The target is Spore-associated protein A.

Target sequence: MRKLFKRIAMSAAVTAMAAGGVAVMPSVAEAASYNGACGSGYSVIDSLPLAEGTVFLTYNSSNGYNCVVTVRSNPSSYLKSMDAGIRLSGGTWIEDGGFYTTYAGPVRLHAPHSCIDWRGTINGEVNYQYNSHCG

Starting binder sequence: QPLTPEEREEIREELMPAVAEALRRIGFSDDEIQRFFRYAQKGARLSQRLSPEERAEGRRLARRALRLARGEPDSPAMESLREMARFLARQ

In silico complex, binder last:
């Protein structure tokens, strides 16, 4: 546990930078950065904001898979409620929901030419998009 | 470096028993601990919904946990307990 908590603390070192004269630095600092949890070959193609993080949709053009992760803006050594989910539009959800320190997911779905629904939560706040990224 | 799914699950698997022990230490019975976890985890998953009865019981357990946790020293387990209770109290 101590080695893994050290990794959590290192992951929380993100600091947003803003040019002088920008009045909203704290709101930039609250957004999560994509953490790479979908693995090699996946690139972010969309995101949904949450108060305490960001839901990322990624895609791997080599294999046609979509992948969703929900990432905390300020990861910590304690658990918080989180979910990440994806489905073919109207279908059964593939989800990873529970209590996590850093992120929920990855959840993956092969859908290179089909509409998907995707979503994520942190601390009971949900954001989602339906009938999207149809190919 | 992001945690692997296995490392993330390992952290959760170590913290969950510590949260259970913290709940016991502040006065929860085994049955109350099991219900606290069940309601919190079910509420965290968007594919599931707590019933009105589960929400009411969950909120009651959560408010009691927060009250009994006042003044307890901070630790990853105690902060997790408080975060789970705050989440459950809002259901």
């Amino acid at each position: 546990m101590r080695k893994l908590f050290k990794r959590i603390a290192m992951s929380a070192a993100v600091t947003a930078m803003a040019a002088g004269g920008v009045a909203v630095m704290p709101s930039v600092a609250e957004a999560a950065s994509y953490n790479g949890a979908c693995g090699s070959g996946y690139s972010v193609i969309d995101s949904l904001p949450l108060a305490e993080g960001t839901v990322f949709l990624t895609y791997n053009s080599s294999n046609g898979y979509n992948c969703v992760v929900t990432v905390r803006s300020n990861p910590s050594s304690y658990l918080k409620s989180m979910d990440a989910g994806i489905r073919l539009s109207g279908g059964t959800w593939i989800e990873d929901g529970g209590f996590y320190t850093t992120y929920a997911g990855p959840v993956r779905l092969h859908a290179p030419h089909s509409c998907i629904d995707w979503r994520g939560t942190i601390n009971g706040e949900v954001n989602y998009q339906y009938n999207s990224h149809c190919g | 470096q992001p945690l692997t799914p296995e490392e993330r699950e390992e952290i959760r698997e170590e913290l969950m028993p510590a949260v259970a022990e913290a709940l016991r230490r502040i006065g929860f019975s085994d049955d109350e601990i099991q219900r606290f976890f069940r309601y919190a985890q079910k509420g965290a998953r968007l594919s599931q919904r707590l019933s009105p009865e589960e929400r009411a019981e969950g909120r009651r357990l959560a408010r009691r946990a927060l009250r009994l946790a006042r003044g307890e020293p901070d630790s990853p387990a105690m902060e997790s307990l408080r975060e789970m209770a705050r989440f459950l109290a809002r259901q």

Structures and binding changes alike are computed, not measured, and reflect how a predictive model rates each variant's interface.

The first variant, p.Pro76Ala + p.Glu83Lys, is predicted to impair binding severely. In the starting design, our template for now, Pro76 rests against target Phe5 and Ser77, while Glu83 lies on target Tyr78 and forms a salt bridge with target Lys80. The variant has no reliable bound structure. Placing one lysine beside another plausibly causes repulsion, though the proline edit may also contribute.

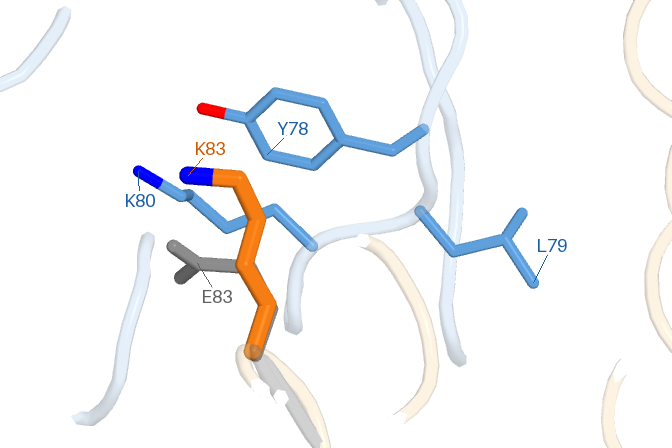
The p.Glu83Lys edit, overlaid on the template's pose near target Tyr78, Leu79 and Lys80, with the old side chain gray, the new one orange and target residues blue. These views use one predicted model apiece and draw its polar contacts as dashes; some don't hold up in repeat predictions, and the text doesn't count them.

For p.Met16Leu + p.Glu79Asp + p.Glu83Asn, the predicted effect is strongly deleterious. Binder Leu16 and Asp79 keep their predecessors' contacts with target Leu79 and Tyr78, respectively. Asn83 hydrogen-bonds to the backbone of target Leu79 but, being uncharged, gives up the salt bridge. Binder Leu3 and Ala44 also lose contacts, so the cause may be shared.

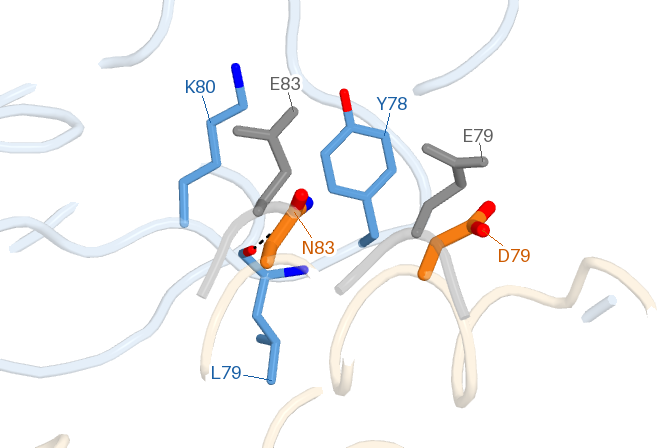
The p.Glu83Asn and p.Glu79Asp edits beside target Tyr78, Leu79 and Lys80.

Combining p.Ala40Gly + p.Glu83Tyr + p.Met84Val is predicted to impair binding greatly, and no dependable pose emerges. Binder Ala40 and Met84 both touch target Phe99 in the template. Shortening them probably strips nonpolar cover from that ring, while tyrosine removes the charge at binder position 83.

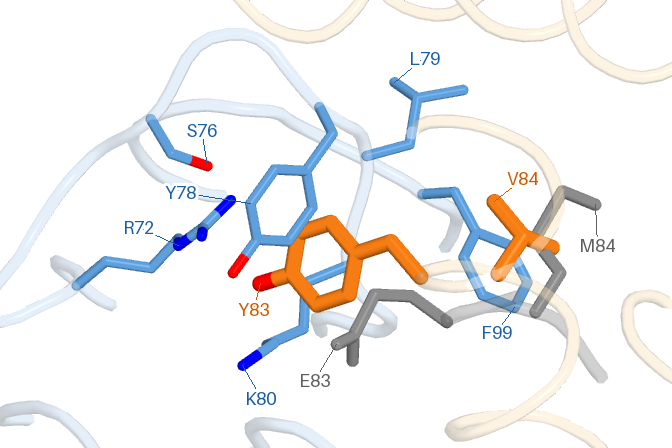
The p.Glu83Tyr and p.Met84Val edits on the template's pose, near target Tyr78, Lys80 and Phe99.

Variant p.Glu7Ala + p.Leu15Val is predicted to be deleterious. In the binder's first helix, Glu7 touches target Leu4 and pairs with target Arg7; alanine does neither. The shorter Val15 still reaches target Leu79 but no longer Phe5. Either loss could matter, and a new contact between binder Ile11 and target Thr101 apparently does not compensate.

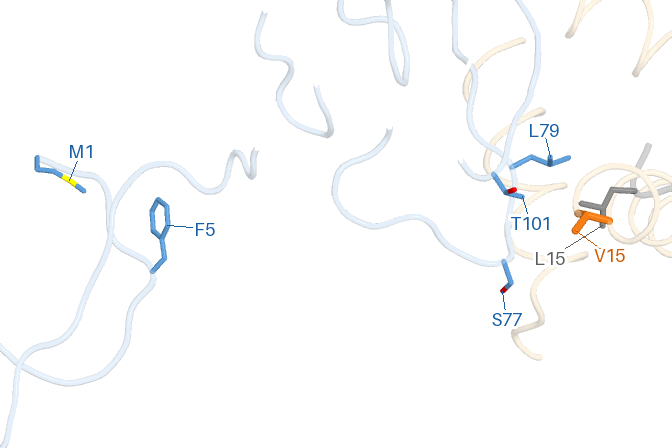
The p.Leu15Val edit near target Phe5, Leu79 and Thr101.

On its own, p.Ser47Asp is predicted to be strongly deleterious. Ser47, in a binder loop, hydrogen-bonds to target Glu95 through both backbone and side chain. The variant cannot be placed with confidence. The likely problem is that a small hydrogen-bond donor gives way to a carboxylate, which cannot donate and faces another negative charge.

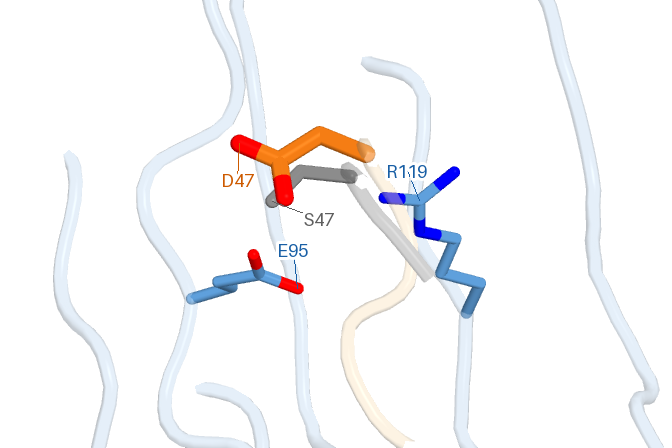
The p.Ser47Asp edit on the template's pose, near target Glu95 and Arg119.

Two residues along, p.Arg49Ala is predicted to improve binding. Neither arginine nor alanine contacts the target consistently here, and elsewhere binder Pro76 loses its contact with target Phe5. The contacts do not explain the gain. This variant becomes the template.

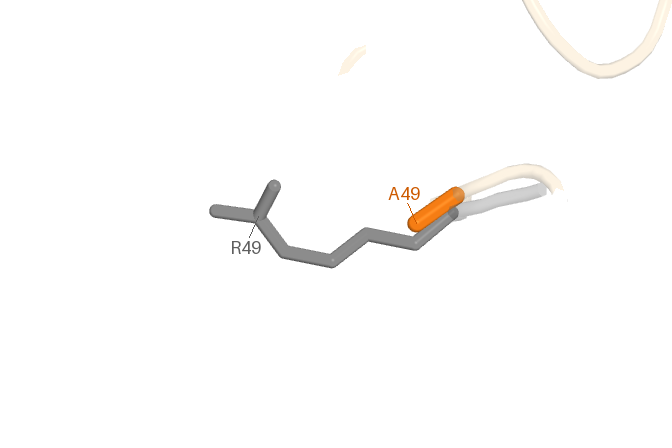
The p.Arg49Ala edit, with no target residue close enough to draw.

A large predicted impairment follows from p.Arg12Lys + p.Ala44Gly + p.Phe87Tyr. In the template, Arg12 lies against target Tyr100, Ala44 against target Gly98 and Phe99, and Phe87 against target Ser81, Phe99, Asn123 and Gly124. The variant has no credible pose. Each edit looks conservative, yet together they remove a guanidinium and a methyl group and add a hydroxyl, all at contact sites.

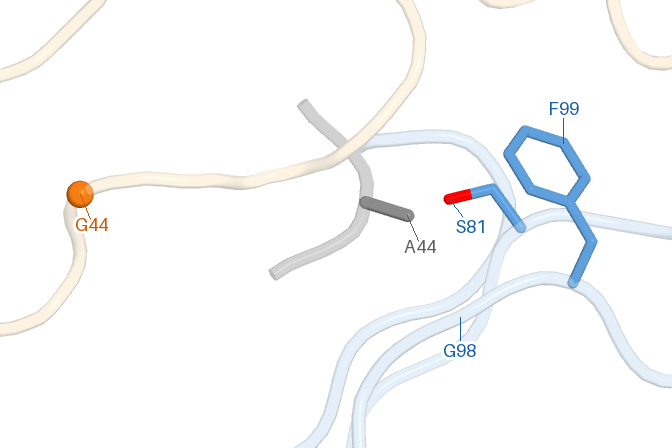
The p.Ala44Gly edit on the template's pose, near target Ser81, Gly98 and Phe99.

The pair p.Glu79Met + p.Met84Phe is predicted to impair binding sharply. Binder Glu79 and Met84 contact target Tyr78 and Phe99, respectively, but no trustworthy complex remains after editing. A rigid ring may fit poorly where flexible methionine meets Phe99, although the edits are not separated.

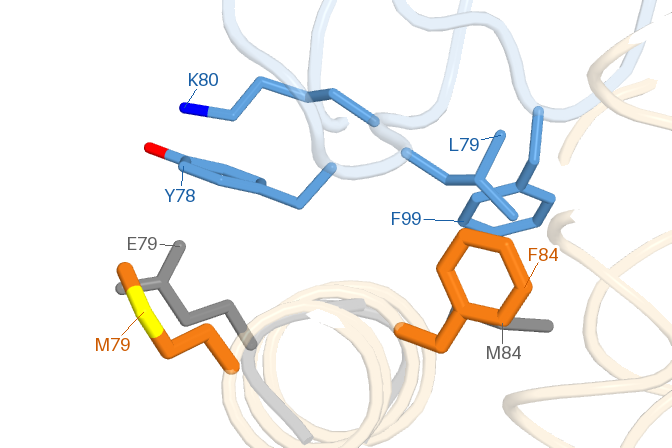
The p.Met84Phe and p.Glu79Met edits on the template's pose, near target Tyr78, Leu79 and Phe99.

With p.Leu3Gln + p.Glu9Met + p.Phe87Ile, the prediction is strongly deleterious, and the binder's placement is uncertain. In the template, Leu3 touches target Arg7 and Ile8 and makes a backbone hydrogen bond to target Tyr103, while Glu9 has no regular partner. Making Leu3 polar or removing the Phe87 ring beside target Phe99 could each weaken nonpolar packing.

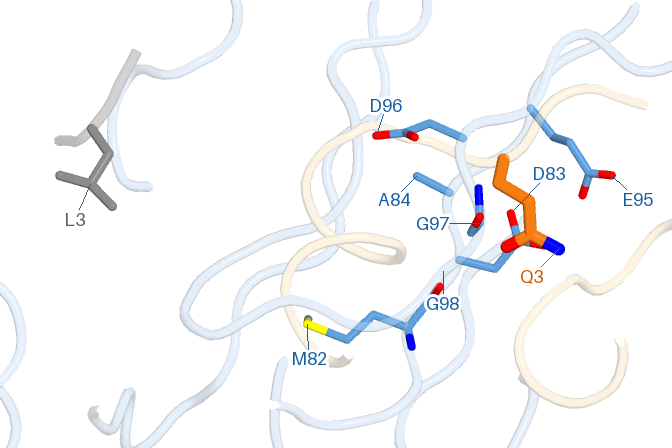
The p.Leu3Gln edit on the template's pose, with target Asp83, Glu95, Asp96 and Gly97 among the residues drawn.

The single edit p.Ser80Glu is predicted to impair binding severely. Ser80, in the binder's fourth helix, sits against target Leu79 and hydrogen-bonds to its backbone. With glutamate, no reliable pose is found. Such a close approach to the target's main chain probably suits a small hydroxyl and leaves little room for a long, charged group.

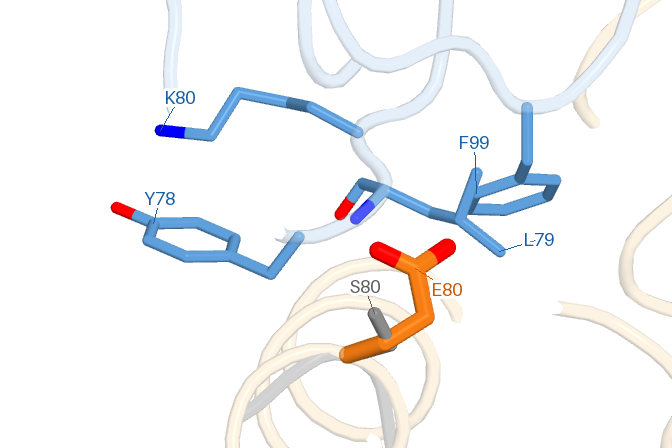
The p.Ser80Glu edit on the template's pose, near target Tyr78, Leu79, Lys80 and Phe99.

Variant p.Gln1Leu + p.Leu15His + p.Arg90Asn is predicted to be neutral. Binder position 1 loses a backbone hydrogen bond to target Arg7, and position 90 loses its hydrogen bond to target Asn123. His15 keeps target Leu79 and trades Phe5 for Thr101. Meanwhile, binder Ile11 and Arg12 gain backbone hydrogen bonds to target Thr101, and Arg12 forms a salt bridge with target Asp96. Gains and losses may cancel, and the template is unchanged.

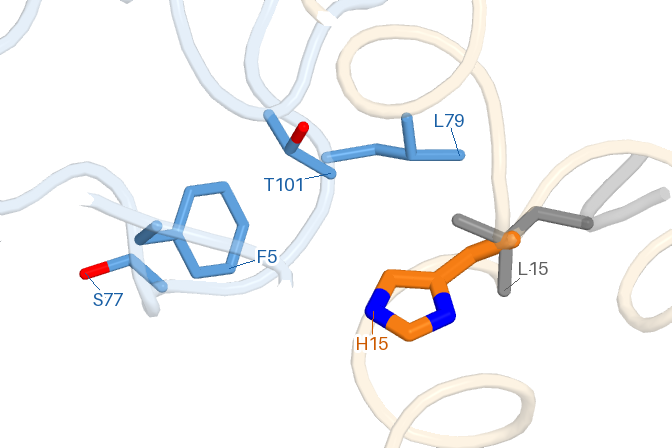
The p.Leu15His edit near target Phe5, Leu79 and Thr101.

Back in the binder loop, p.Ser47Leu is predicted to be strongly deleterious and gives no well-defined complex. Leucine is uncharged, so repulsion cannot be the whole story at this position. Like aspartate, it is larger than serine and lacks the hydroxyl that bonds to target Glu95, which suggests that size, donor ability or both matter.

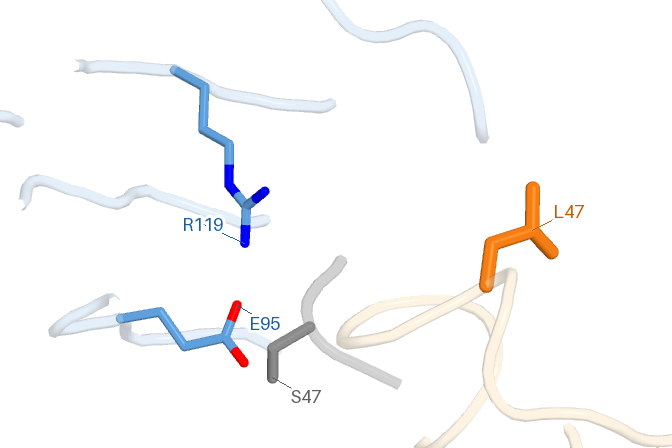
The p.Ser47Leu edit on the template's pose, near target Glu95 and Arg119.

The combination p.Glu13Arg + p.Met16Glu + p.Glu79Arg is predicted to be beneficial. Binder position 13 has no consistent contact before or after, and position 16 loses its contact with target Leu79. Arg79 lies on target Tyr78, as glutamate did. Arginine's flat, positive group can pair well with an aromatic ring, but no edit can be credited alone. All three enter the template.

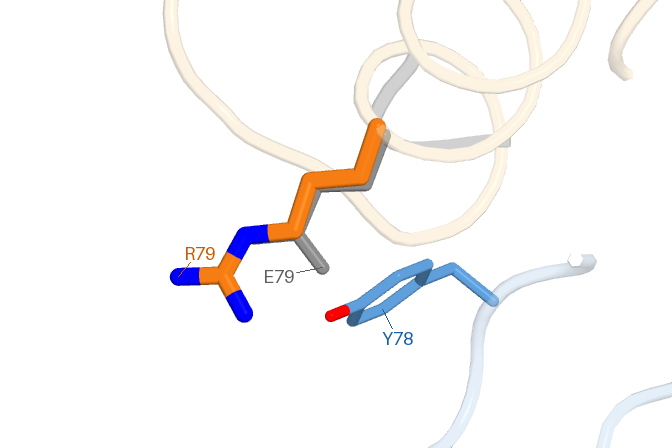
The p.Glu79Arg edit beside target Tyr78.

Taken alone, p.Glu83Met is predicted to impair binding. Binder Met83 touches target Tyr78 and Lys80 but cannot form glutamate's salt bridge with the lysine. This isolated edit suggests that the negative charge is useful, in keeping with the earlier variants carrying lysine, asparagine or tyrosine here.

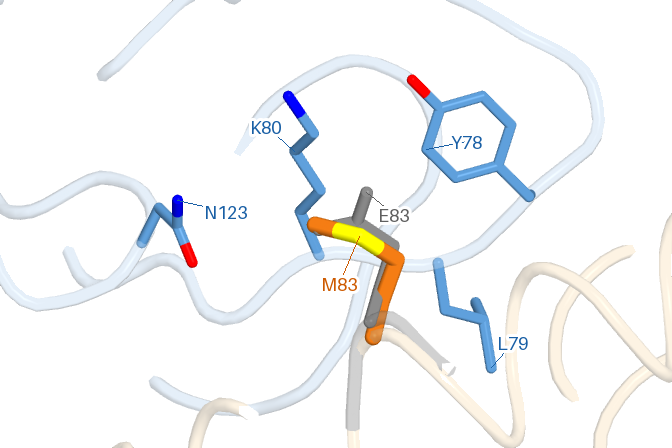
The p.Glu83Met edit near target Tyr78, Lys80 and Asn123.

For p.Arg12Phe + p.Phe87Leu, the predicted impairment is large, with no convincing bound arrangement. In the template, Arg12 meets target Tyr100, and Phe87 meets target Ser81 and Phe99. Phenylalanine lacks arginine's charge and hydrogen-bond donors, and leucine lacks a broad aromatic face. Either change could be responsible.

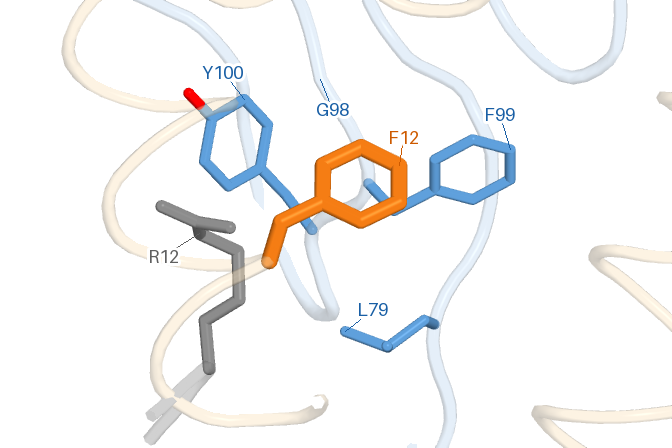
The p.Arg12Phe edit on the template's pose, near target Phe99 and Tyr100.

Variant p.Glu10Arg + p.Gln41Arg is predicted to improve binding. Binder position 10 has no lasting contact with either side chain, and position 41 only grazes the target around Gly97 and Phe99, before and after. Direct contacts offer no explanation, though added positive charge might suit a site containing target Glu95 and Asp96. Both edits are carried into the template.

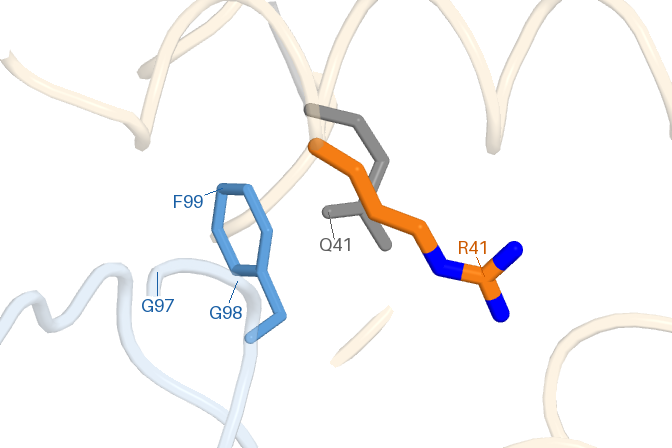
The p.Gln41Arg edit near target Gly97, Gly98 and Phe99.

Together, p.Arg79Glu + p.Met84Gly are predicted to be strongly deleterious, leaving the pose unresolved. The first edit restores the starting residue opposite target Tyr78. The second deletes a side chain that covers target Phe99 and may also loosen the binder's helix. Since earlier templates hold a pose with Glu79, glycine is the likelier cause.

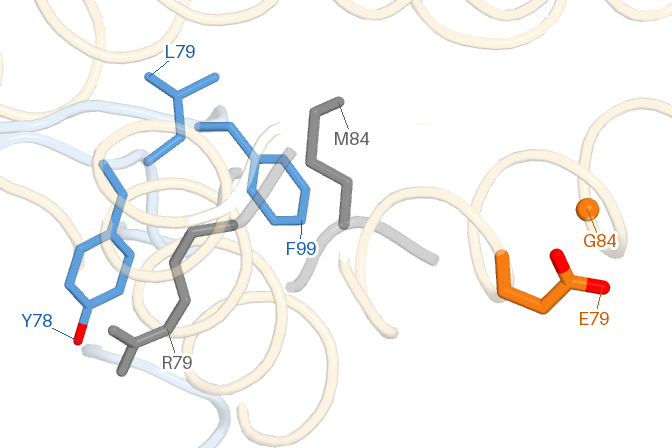
The p.Met84Gly and p.Arg79Glu edits on the template's pose, near target Tyr78, Leu79 and Phe99.

The predicted effect of p.Arg12Asn + p.Met84Ile is deleterious. In the current template, Arg12 forms a salt bridge with target Asp96, lies against target Tyr100 and Tyr103, and hydrogen-bonds to the target backbone at Thr101, Tyr103 and Gly105. The short, neutral Asn12 keeps only Tyr100. Binder Ile84 still touches target Phe99, so the lost arginine network is the more evident explanation, though it is not isolated.

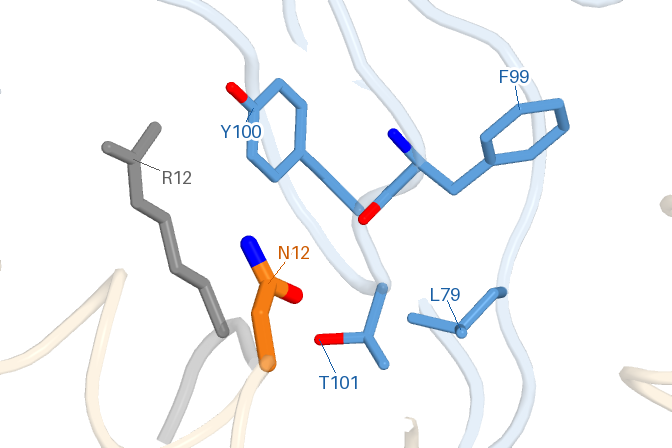
The p.Arg12Asn edit near target Phe99, Tyr100 and Thr101, with the template overlaid on the variant's pose.

Applied to the current template, p.Ser47Leu is predicted to impair binding greatly. The hydrogen bonds to target Glu95 disappear, the binder shifts, and Leu47 touches target Met10 instead. Binder Arg45 loses its hydrogen bond to target Gly97, and binder Leu46 leaves target Thr121. The serine appears to hold this whole loop in place.

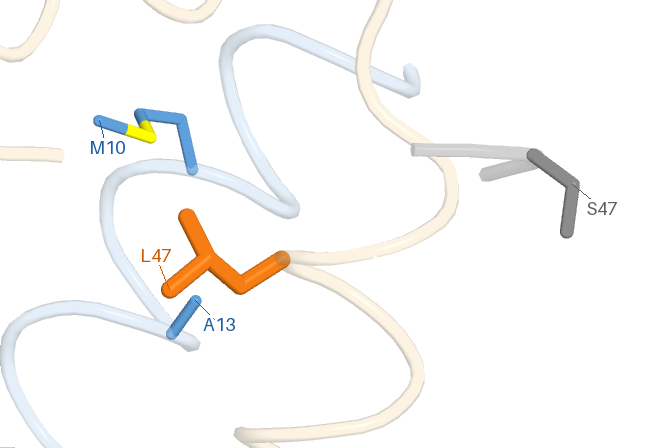
The p.Ser47Leu edit near target Met10 and Ala13, with the template overlaid on the variant's pose.

The best design is therefore the template carrying p.Glu10Arg + p.Glu13Arg + p.Met16Glu + p.Gln41Arg + p.Arg49Ala + p.Glu79Arg. It is predicted to bind far better than the starting design, and its interface is modelled with confidence.

Best binder sequence: QPLTPEERERIRRELEPAVAEALRRIGFSDDEIQRFFRYARKGARLSQALSPEERAEGRRLARRALRLARGEPDSPAMRSLREMARFLARQ

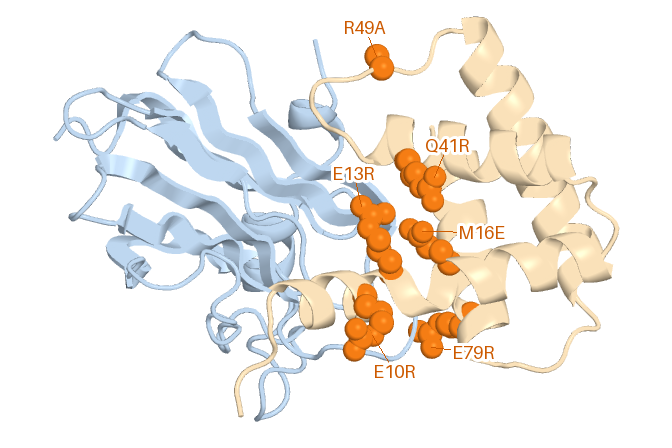
The whole final complex, with the target pale blue, the binder pale orange and side chains that differ from the start as orange spheres.

The predictions favor a binder that surrounds target Phe99 with nonpolar groups: small Ala40 and Ala44, flexible Met84 and aromatic Phe87. They also favor a long, positive Arg12 reaching target Asp96 and the Tyr100 to Gly105 stretch. Every variant altering these positions fares worse, although always with several edits at once.

The clearest predicted preferences are for small hydroxyl side chains at binder positions 47 and 80, bonding to target Glu95 and the backbone of target Leu79. Beside Ser47, binder Leu46 adds backbone hydrogen bonds to target Asp83 and Glu95 and packs against target Arg119, Thr121 and Val126. Glutamate is preferred at binder position 83, next to target Tyr78 and Lys80, although its salt bridge is not a steady feature of the final model.

The predicted gains come from the margins: alanine at binder position 49, and groups of edits that add net positive charge, including Arg79 on target Tyr78. The predictions argue against enlarging either serine, removing the charge of Glu83 or Arg12, and trimming or reshaping the binder side chains around target Phe99.